Redesigning a minibinder against Sphingobacterium thiamine pyrophosphokinase

The binder covered a broad surface of Sphingobacterium thiamine pyrophosphokinase, running from the strands and loops near the target's C terminus to a helix near its N terminus. Aromatic and aliphatic side chains lay there among lysines and acidic residues. The binder itself had 64 residues, arranged as an N-terminal loop followed by three helices.

Target sequence: MSSHHIVRENQEPALFIVDPHNISSENLGQLLEWSPTVITLAQNYEVLSSWGIKVDVLLVKGAIEFEIEEHLSVISYPESFYSVLFDYLTSKRNFTVNFVVDQFEKVNLLPYLPTFTINLISNGFKYVLLKQYEKWLPAGLILHIPDERHLQNHFTNVNLLDDNKLEVRTDGFVKMEMSNEYVLIGEAL

Starting binder sequence: QNLGAGFQSEEEKKKMEAFFKEVKEKIKAGNKPSDKEAKEMLKKYFDNPEFIMDMYRIYRSVYQ

This is the structural model for those sequences.
Amino acid sequence: MSSHHIVRENQEPALFIVDPHNISSENLGQLLEWSPTVITLAQNYEVLSSWGIKVDVLLVKGAIEFEIEEHLSVISYPESFYSVLFDYLTSKRNFTVNFVVDQFEKVNLLPYLPTFTINLISNGFKYVLLKQYEKWLPAGLILHIPDERHLQNHFTNVNLLDDNKLEVRTDGFVKMEMSNEYVLIGEAL
Amino acid sequence: QNLGAGFQSEEEKKKMEAFFKEVKEKIKAGNKPSDKEAKEMLKKYFDNPEFIMDMYRIYRSVYQ
């Protein structure tokens, strides 16, 4: 077993903020309470600083032309930040990351899903990408399956609601049948 | 085990069930845990911050 990739149970998930306005101040505060490594894009640095949030890593498209603060790591990327982000996380042996996003493309995450646990916080939900889902959940919890095609993947112990949402029927396991592709599953925040 | 997955070990499942059972008993007795109390209860069941944070969010979603 590779101990460095799967057994560091106390390392906080990294927090990668793509869109700082797509999370409530309460939920952001809760994530920050655990002192995660905070990673963001250059365009967000000023607003996060104005909120009193200490950024640890800044991802910058193209040449780095700014004075670098002593506590801040700055990493340049040419086209897409995904490879530099996940290379950085690998270098720190942190294989869990919370994204704060408005929109994302599943295809950009696919290469990393076998190795990393990736959660996406967007629009009041925490999303995961899984081929199997089995989780003990309390009655009344709302799930969201944005891709209507995947509502056909039977979930046990739920009631279907409007807008591709599911409500957990009784306290207990919710299971999704095995899928041949990753299914985006949101759990209400 | 990878965090944030919708897949739980048998030990984690038992701990989650015990936590929510305790919450429901307190609510039935008229003593709904505050957010602070729920976080402290979760620390009795789990050491992993990601699981604590995940369970706390679920608690708020259902019982707020």

All structures were computed rather than measured, and every statement about binding is a prediction drawn from a modelled interface. Each mutant was made from the running best and compared with it. Replacements were always in the binder and came in groups, so their individual effects could only be inferred.

The first mutant combined Q1→N, K13→M, E50→L and S61→A, and it outperformed the starting design in silico. The binder shifted on the target. In its N-terminal loop, Q1 had found no stable partner, whereas N1 lay against target P114 and T115 and made a backbone hydrogen bond to T117. The neighbouring N2 gained hydrogen bonds to the backbone of target F116 and I118. In helix 1, M13 added target W136 to the F173 contact that lysine had made. In helix 3, L50 added target W34 to an existing contact with P13, and A61 still touched target A188. Anchoring the loop and placing nonpolar groups beside the tryptophans probably both helped. This mutant became the running best.

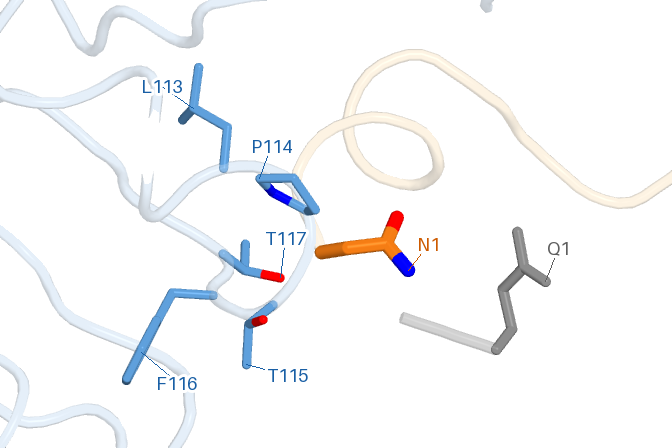
Q1→N beside target L113 to T117, with the old binder laid onto the new pose; the old side chain is gray, the new one orange and the target's residues blue. Here and below, any dashes link polar atoms that lie close in one sampled model; the discussion ignores those that don't recur across predictions.

With F7→I and P49→I, the modelled interface improved. In the loop, F7 had only grazed the target, but I7 rested along target Q132, Y133 and E134. In helix 3, P49 had touched only target W34; I49 also reached N10, Q11 and E12 and made a backbone hydrogen bond to N10. Isoleucine has the backbone NH that proline lacks, which may have allowed that bond. Both replacements were carried forward.

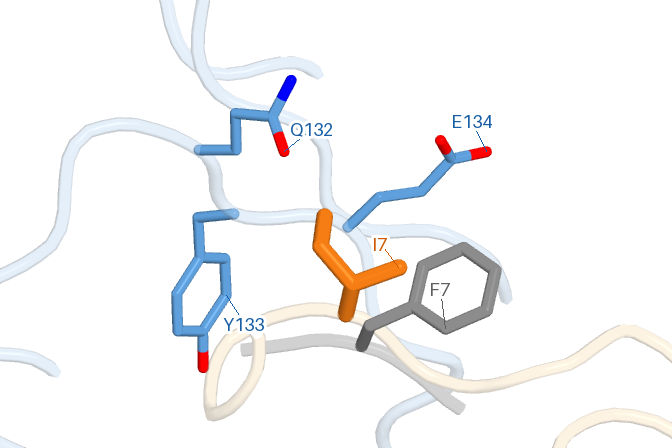
F7→I beside target Q132, Y133 and E134.

The combination N1→Q, M13→N, F20→D and I52→H was predicted to impair binding severely. Back as glutamine, residue 1 lost its hold on target P114, T115 and T117. In helix 1, D20 gave up target P138 and brought a negative charge near target D171. Binder N13 and H52 still touched target W136 and W34, respectively, but put polar groups against these rings. Any of these changes could have contributed, and none was kept.

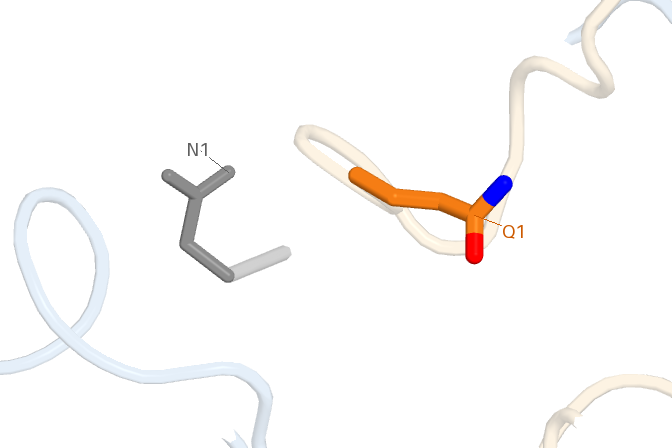
N1→Q, with the old binder laid onto the new pose and no target residue close enough to be drawn.

A mutant carrying N2→Q, F20→M, K39→S and A61→V scored far below the running best in the model. Binder N2 had hydrogen-bonded to the backbone of target L113, F116, I118 and L129. Glutamine, one methylene longer, only brushed F116, and binder N1 lost contacts too. In helix 2, S39 could not maintain the salt bridge to target E33. Since M20 preserved its contacts and V61 gained some, the detached loop and the missing salt bridge were the likelier causes.

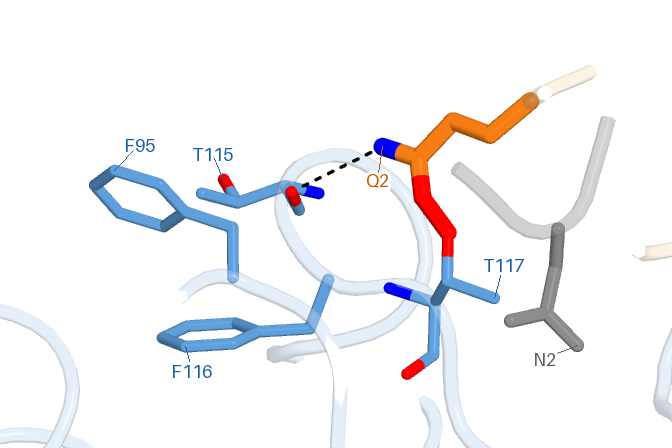
N2→Q near target F95, T115, F116 and T117, with the old binder laid onto the new pose.

The replacements K24→R and L50→Q were predicted to be tolerated, with no clear gain. In helix 1, arginine preserved the salt bridge to target D171. Binder Q50 still lay against target P13 and T96 and added hydrogen bonds to T96 and the backbone of Q11, which may have offset its weaker hydrophobic character. The running best was unchanged.

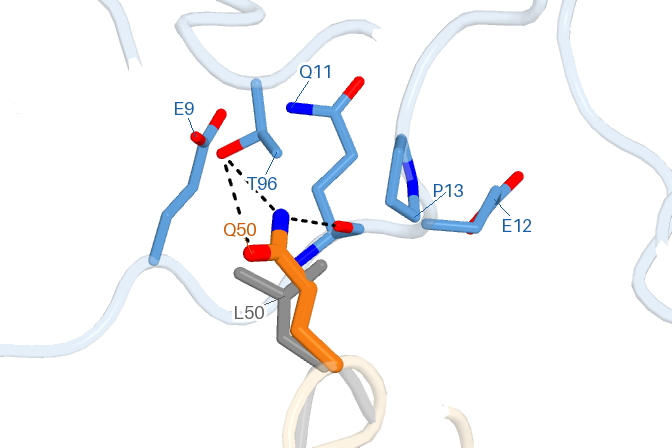
L50→Q among target E9, Q11, E12, P13 and T96.

When F20→Y was paired with K24→I, the modelled interface deteriorated sharply. Tyrosine still covered target W136 and P138, but uncharged isoleucine could not pair with target D171. Farther away, binder N2 lost its backbone hydrogen bonds to target L113 and F116. The lost salt bridge was a plausible cause, although the added hydroxyl could not be excluded.

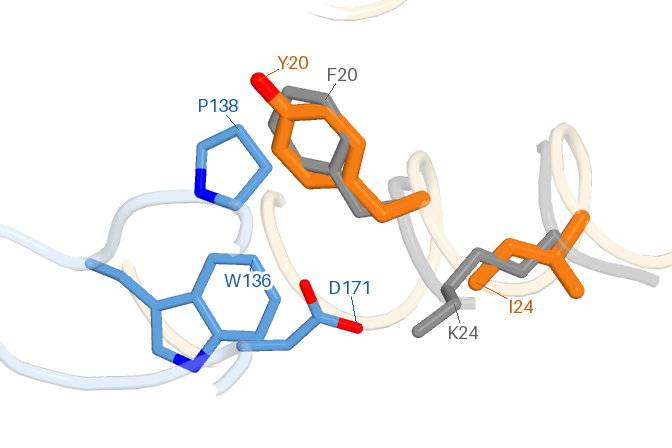
F20→Y and K24→I beside target W136, P138 and D171.

The mutant with L3→A, A5→V, K24→E and I49→K also underperformed by a wide margin in silico. In the loop, A3 no longer reached target Y182, and although V5 met target V128, the first two binder residues lost contacts. Binder E24, now bearing the same charge as target D171, had no steady partner. Binder K49 lost both target W34 and the hydrogen bond to N10. Three separate parts of the interface were thus disturbed together.

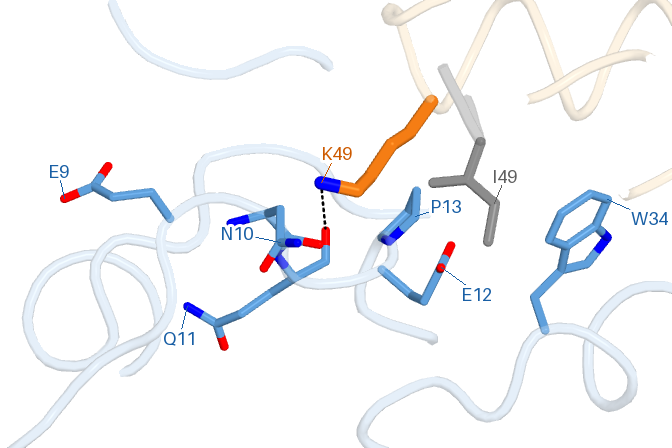
I49→K beside target E9 to P13 and W34.

The pair L3→Y and M13→L was predicted to be damaging. Tyrosine left target Y182 and merely skimmed K135, while binder N1 slipped from target P114 and T115. Binder L13 retained target W136 and F173 but not E134. The loop may have depended on leucine at position 3 to stay seated, and the pair was set aside.

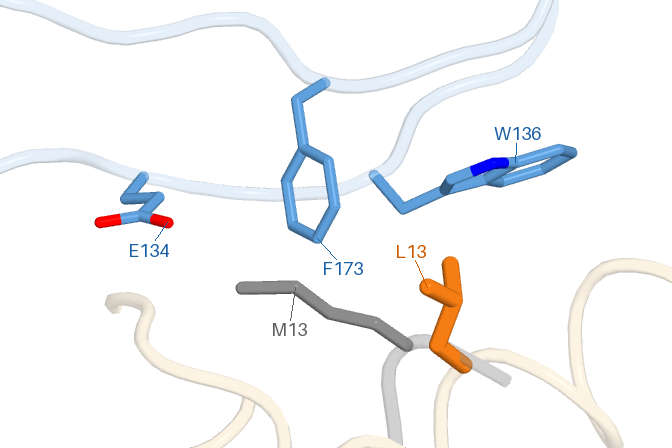
M13→L beside target E134, W136 and F173.

Introducing K24→P and R60→K was predicted to impair binding greatly. Proline removed the salt bridge to target D171 and may also have strained helix 1. In helix 3, R60 had paired with target E26 and leaned on Q30. Lysine, shorter and lacking the broad guanidinium group, lost that pairing despite its identical charge.

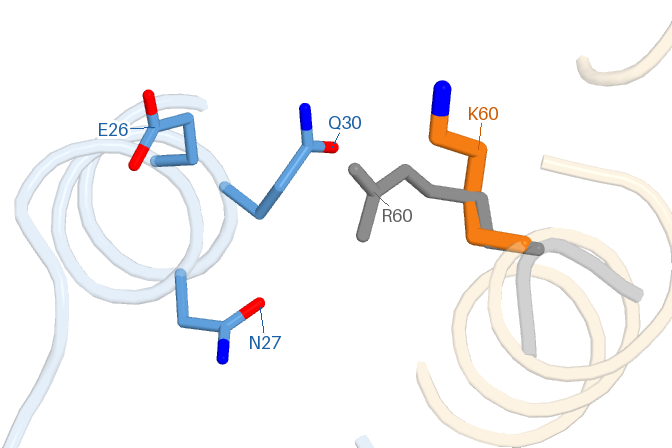
R60→K near target E26, N27 and Q30.

A mutant with E17→A, K43→R, M55→G and Y56→F scored above the running best in the model. In helix 3, Y56 had made only glancing contacts, whereas F56 settled against target W34. In helix 1, A17 still touched target W136 but no longer placed a carboxylate beside it. Binder R43 in helix 2 scarcely reached target W34, and position 55 in helix 3 had no stable contact before or after. Less polar surroundings for the two tryptophans may explain the gain. All four replacements entered the running best.

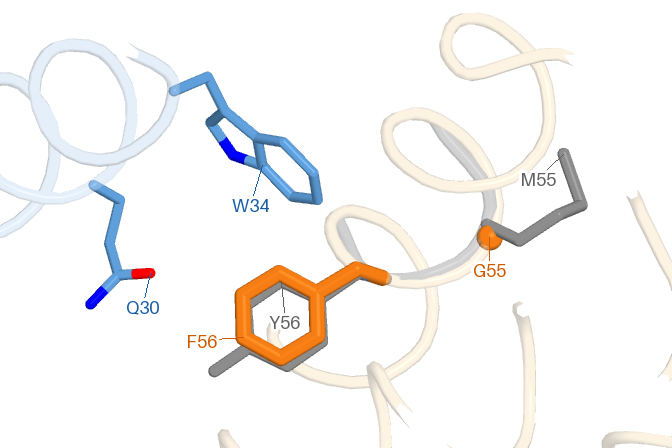
Y56→F and M55→G, shown with target Q30 and W34.

The set L3→S, I7→L, D54→N and A61→G underperformed drastically in silico. The model could not place this binder reliably, so only the former contacts could be interpreted. In helix 3, D54 had formed salt bridges with target K126 and K135, which neutral asparagine cannot do, and A61 had touched target L189. In the loop, L3 had rested on target K131 and Y182, and I7 along Q132 to E134. Several supports may have given way at once.

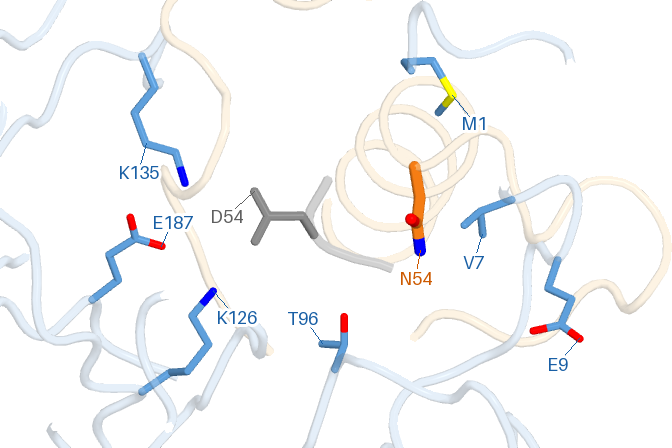
D54→N, with the mutant laid onto the earlier design's pose, near target residues including K126, K135 and E187.

After A17→I and D35→S, the modelled interface deteriorated. Binder I17 still touched target W136, but binder M16 no longer did, and N1 lost its hydrogen bond to target T117. Position 35 in helix 2 lost only a marginal contact with target Q30. Branched isoleucine may have disturbed the packing of helix 1, though the contacts did not settle the matter.

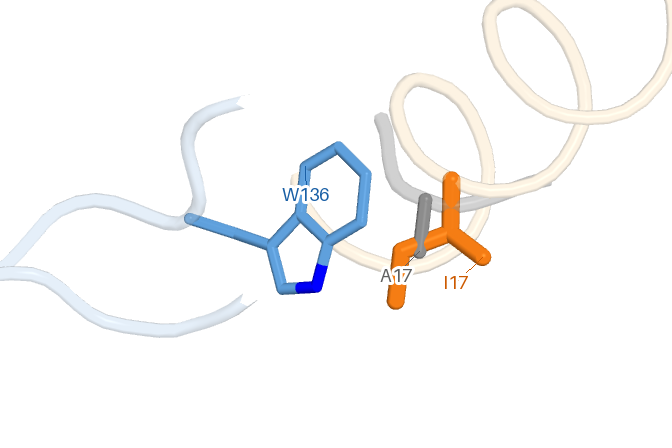
A17→I beside target W136.

Together, N2→F, M16→K, F20→Y and D47→E were predicted to impair binding. Binder F2 lost all the hydrogen bonds of N2, consistent with a need for a small polar side chain there. In helix 1, K16 exchanged packing on target W136 for a probably repulsive position near target K135. Binder Y20 again kept target W136 and P138, and E47, in the loop before helix 3, had no lasting contact.

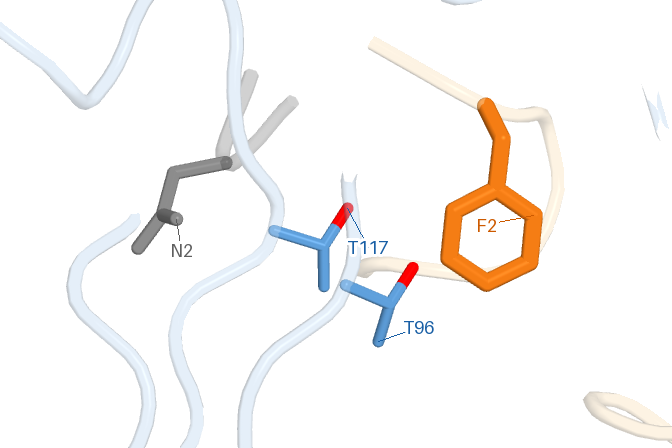
N2→F near target T96 and T117, with the old binder laid onto the new pose.

The mutant bearing Q8→N, D35→G, R57→K and A61→Y scored below the running best in the model. At the end of the N-terminal loop, the shorter N8 kept its backbone hydrogen bond to target E134 but reached neither K135 nor the backbone of W136. Binder G35 had no stable contact, and K57 in helix 3 preserved the salt bridge to target E187. Binder Y61 added target L141 and A188, but its neighbour V62 lost L141, so the ring may simply have displaced existing packing.

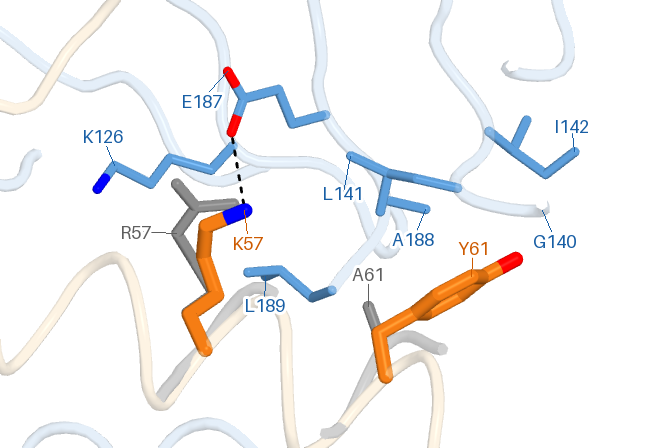
R57→K and A61→Y among target residues including K126, L141, E187, A188 and L189.

The replacements I49→L and M53→I left predicted binding about the same. Binder L49 retained target N10, E12 and W34, though it lost Q11 and the hydrogen bond to N10. One turn along helix 3, I53 touched target P13 and W34 as methionine had. This patch apparently accepted more than one aliphatic shape, but neither replacement was adopted.

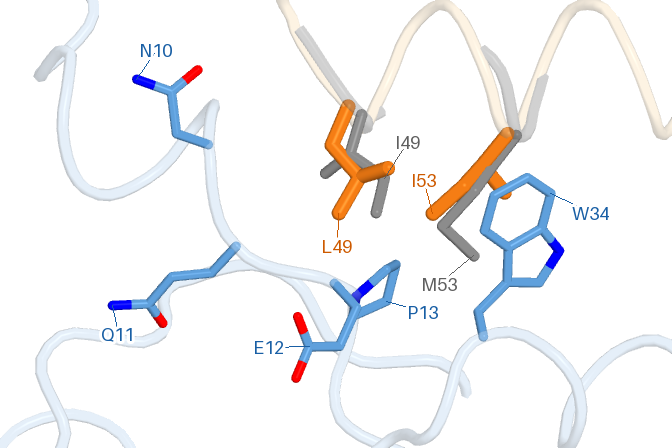
I49→L and M53→I beside target N10 to P13 and W34.

Combining N1→R, D35→S, F51→R and F56→I was predicted to be highly damaging. No dependable pose emerged. Binder N1 had held target P114, T115 and T117, and F56 had lain against target W34, so altering either could have mattered. Binder D35 had been peripheral and F51, in helix 3, had lacked a stable target contact, although a charge there might have disturbed the binder's own fold.

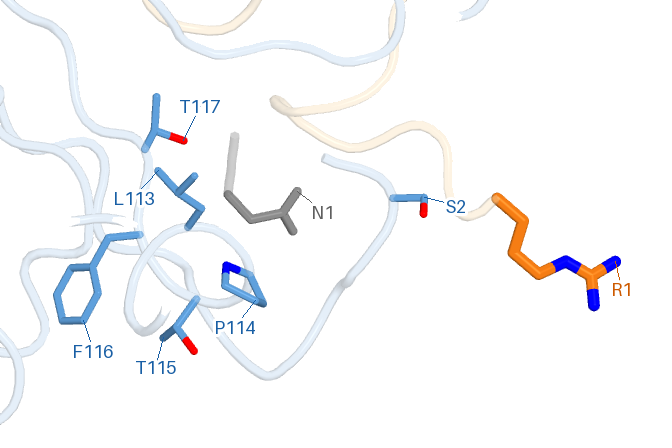
N1→R beside target residues including L113 to T117, with the mutant laid onto the earlier design's pose.

With A17→M, D35→H, N48→Q and I58→Y, the modelled interface neither improved nor deteriorated appreciably. In helix 3, Y58 kept target P138, added L137 and L141, and hydrogen-bonded to K135 and E187. However, binder D54 lost its salt bridge to target K135, which may have cancelled the benefit. Binder H35 and Q48 made little or no contact. Binder M17 stayed on target W136, suggesting that bulk alone had not been the difficulty with isoleucine. The running best stood.

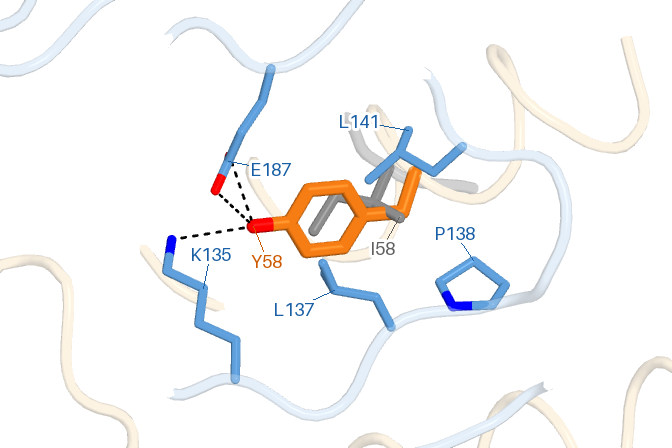
I58→Y among target K135, L137, P138, L141 and E187.

The mutant with R43→Y, K44→E, N48→D and F51→V performed on a par with the running best in silico. Binder Y43 found target V7, while I49 lost its hydrogen bond to target N10. Positions 44, 48 and 51, around the junction of helices 2 and 3, had little or no target contact in either form, which probably explained their tolerance. These replacements were not retained.

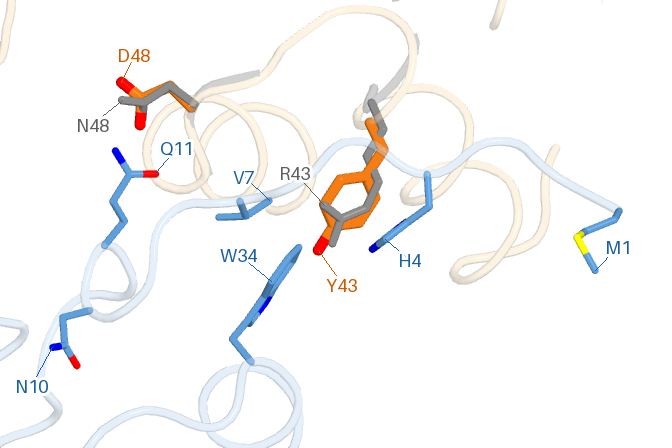
N48→D and R43→Y near target residues including V7, N10, Q11 and W34.

The best design overall therefore carried Q1→N, F7→I, K13→M, E17→A, K43→R, P49→I, E50→L, M55→G, Y56→F and S61→A. It far outperformed the starting design in silico, and its interface was modelled with confidence.

Final binder sequence: NNLGAGIQSEEEMKKMAAFFKEVKEKIKAGNKPSDKEAKEMLRKYFDNILFIMDGFRIYRAVYQ

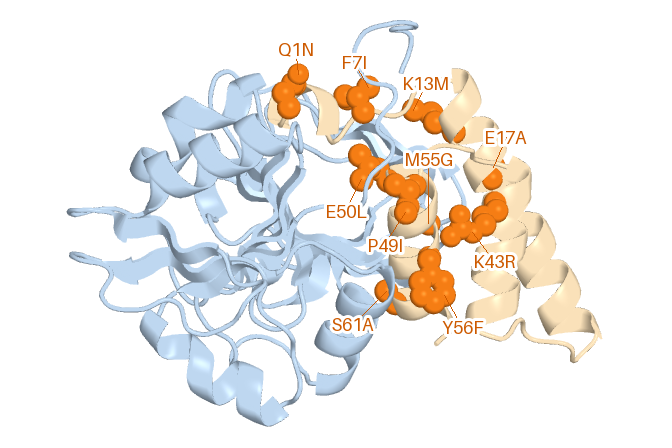
The whole final complex, with the target pale blue, the binder pale orange and the side chains that differ from the start shown as orange spheres.

For this target, the predictions favored an N-terminal loop fastened by hydrogen bonds, with asparagines at binder positions 1 and 2 along target L113 to I118. Leucine at 3, isoleucine at 7 and glutamine at 8 continued the attachment across target K131 to W136. They also favored nonpolar cover for two tryptophans: binder M13, M16, A17 and F20 around target W136, and binder I49, I52, M53 and F56 around target W34, with some freedom of aliphatic shape at 49 and 53.

The favored designs surrounded these patches with complementary charges: lysine or arginine at binder position 24 for target D171, K39 for target E33, D54 for target K126 and K135, R57 for target E187, and R60 for target E26. With the caution that no replacement was tested alone, the predictions argued against longer side chains at binder positions 1 and 2, charged groups in the tryptophan patches, loss of the positive charge at 24, and straying from alanine at 61. Extra contacts brought no predicted advantage when they came at the expense of these anchors.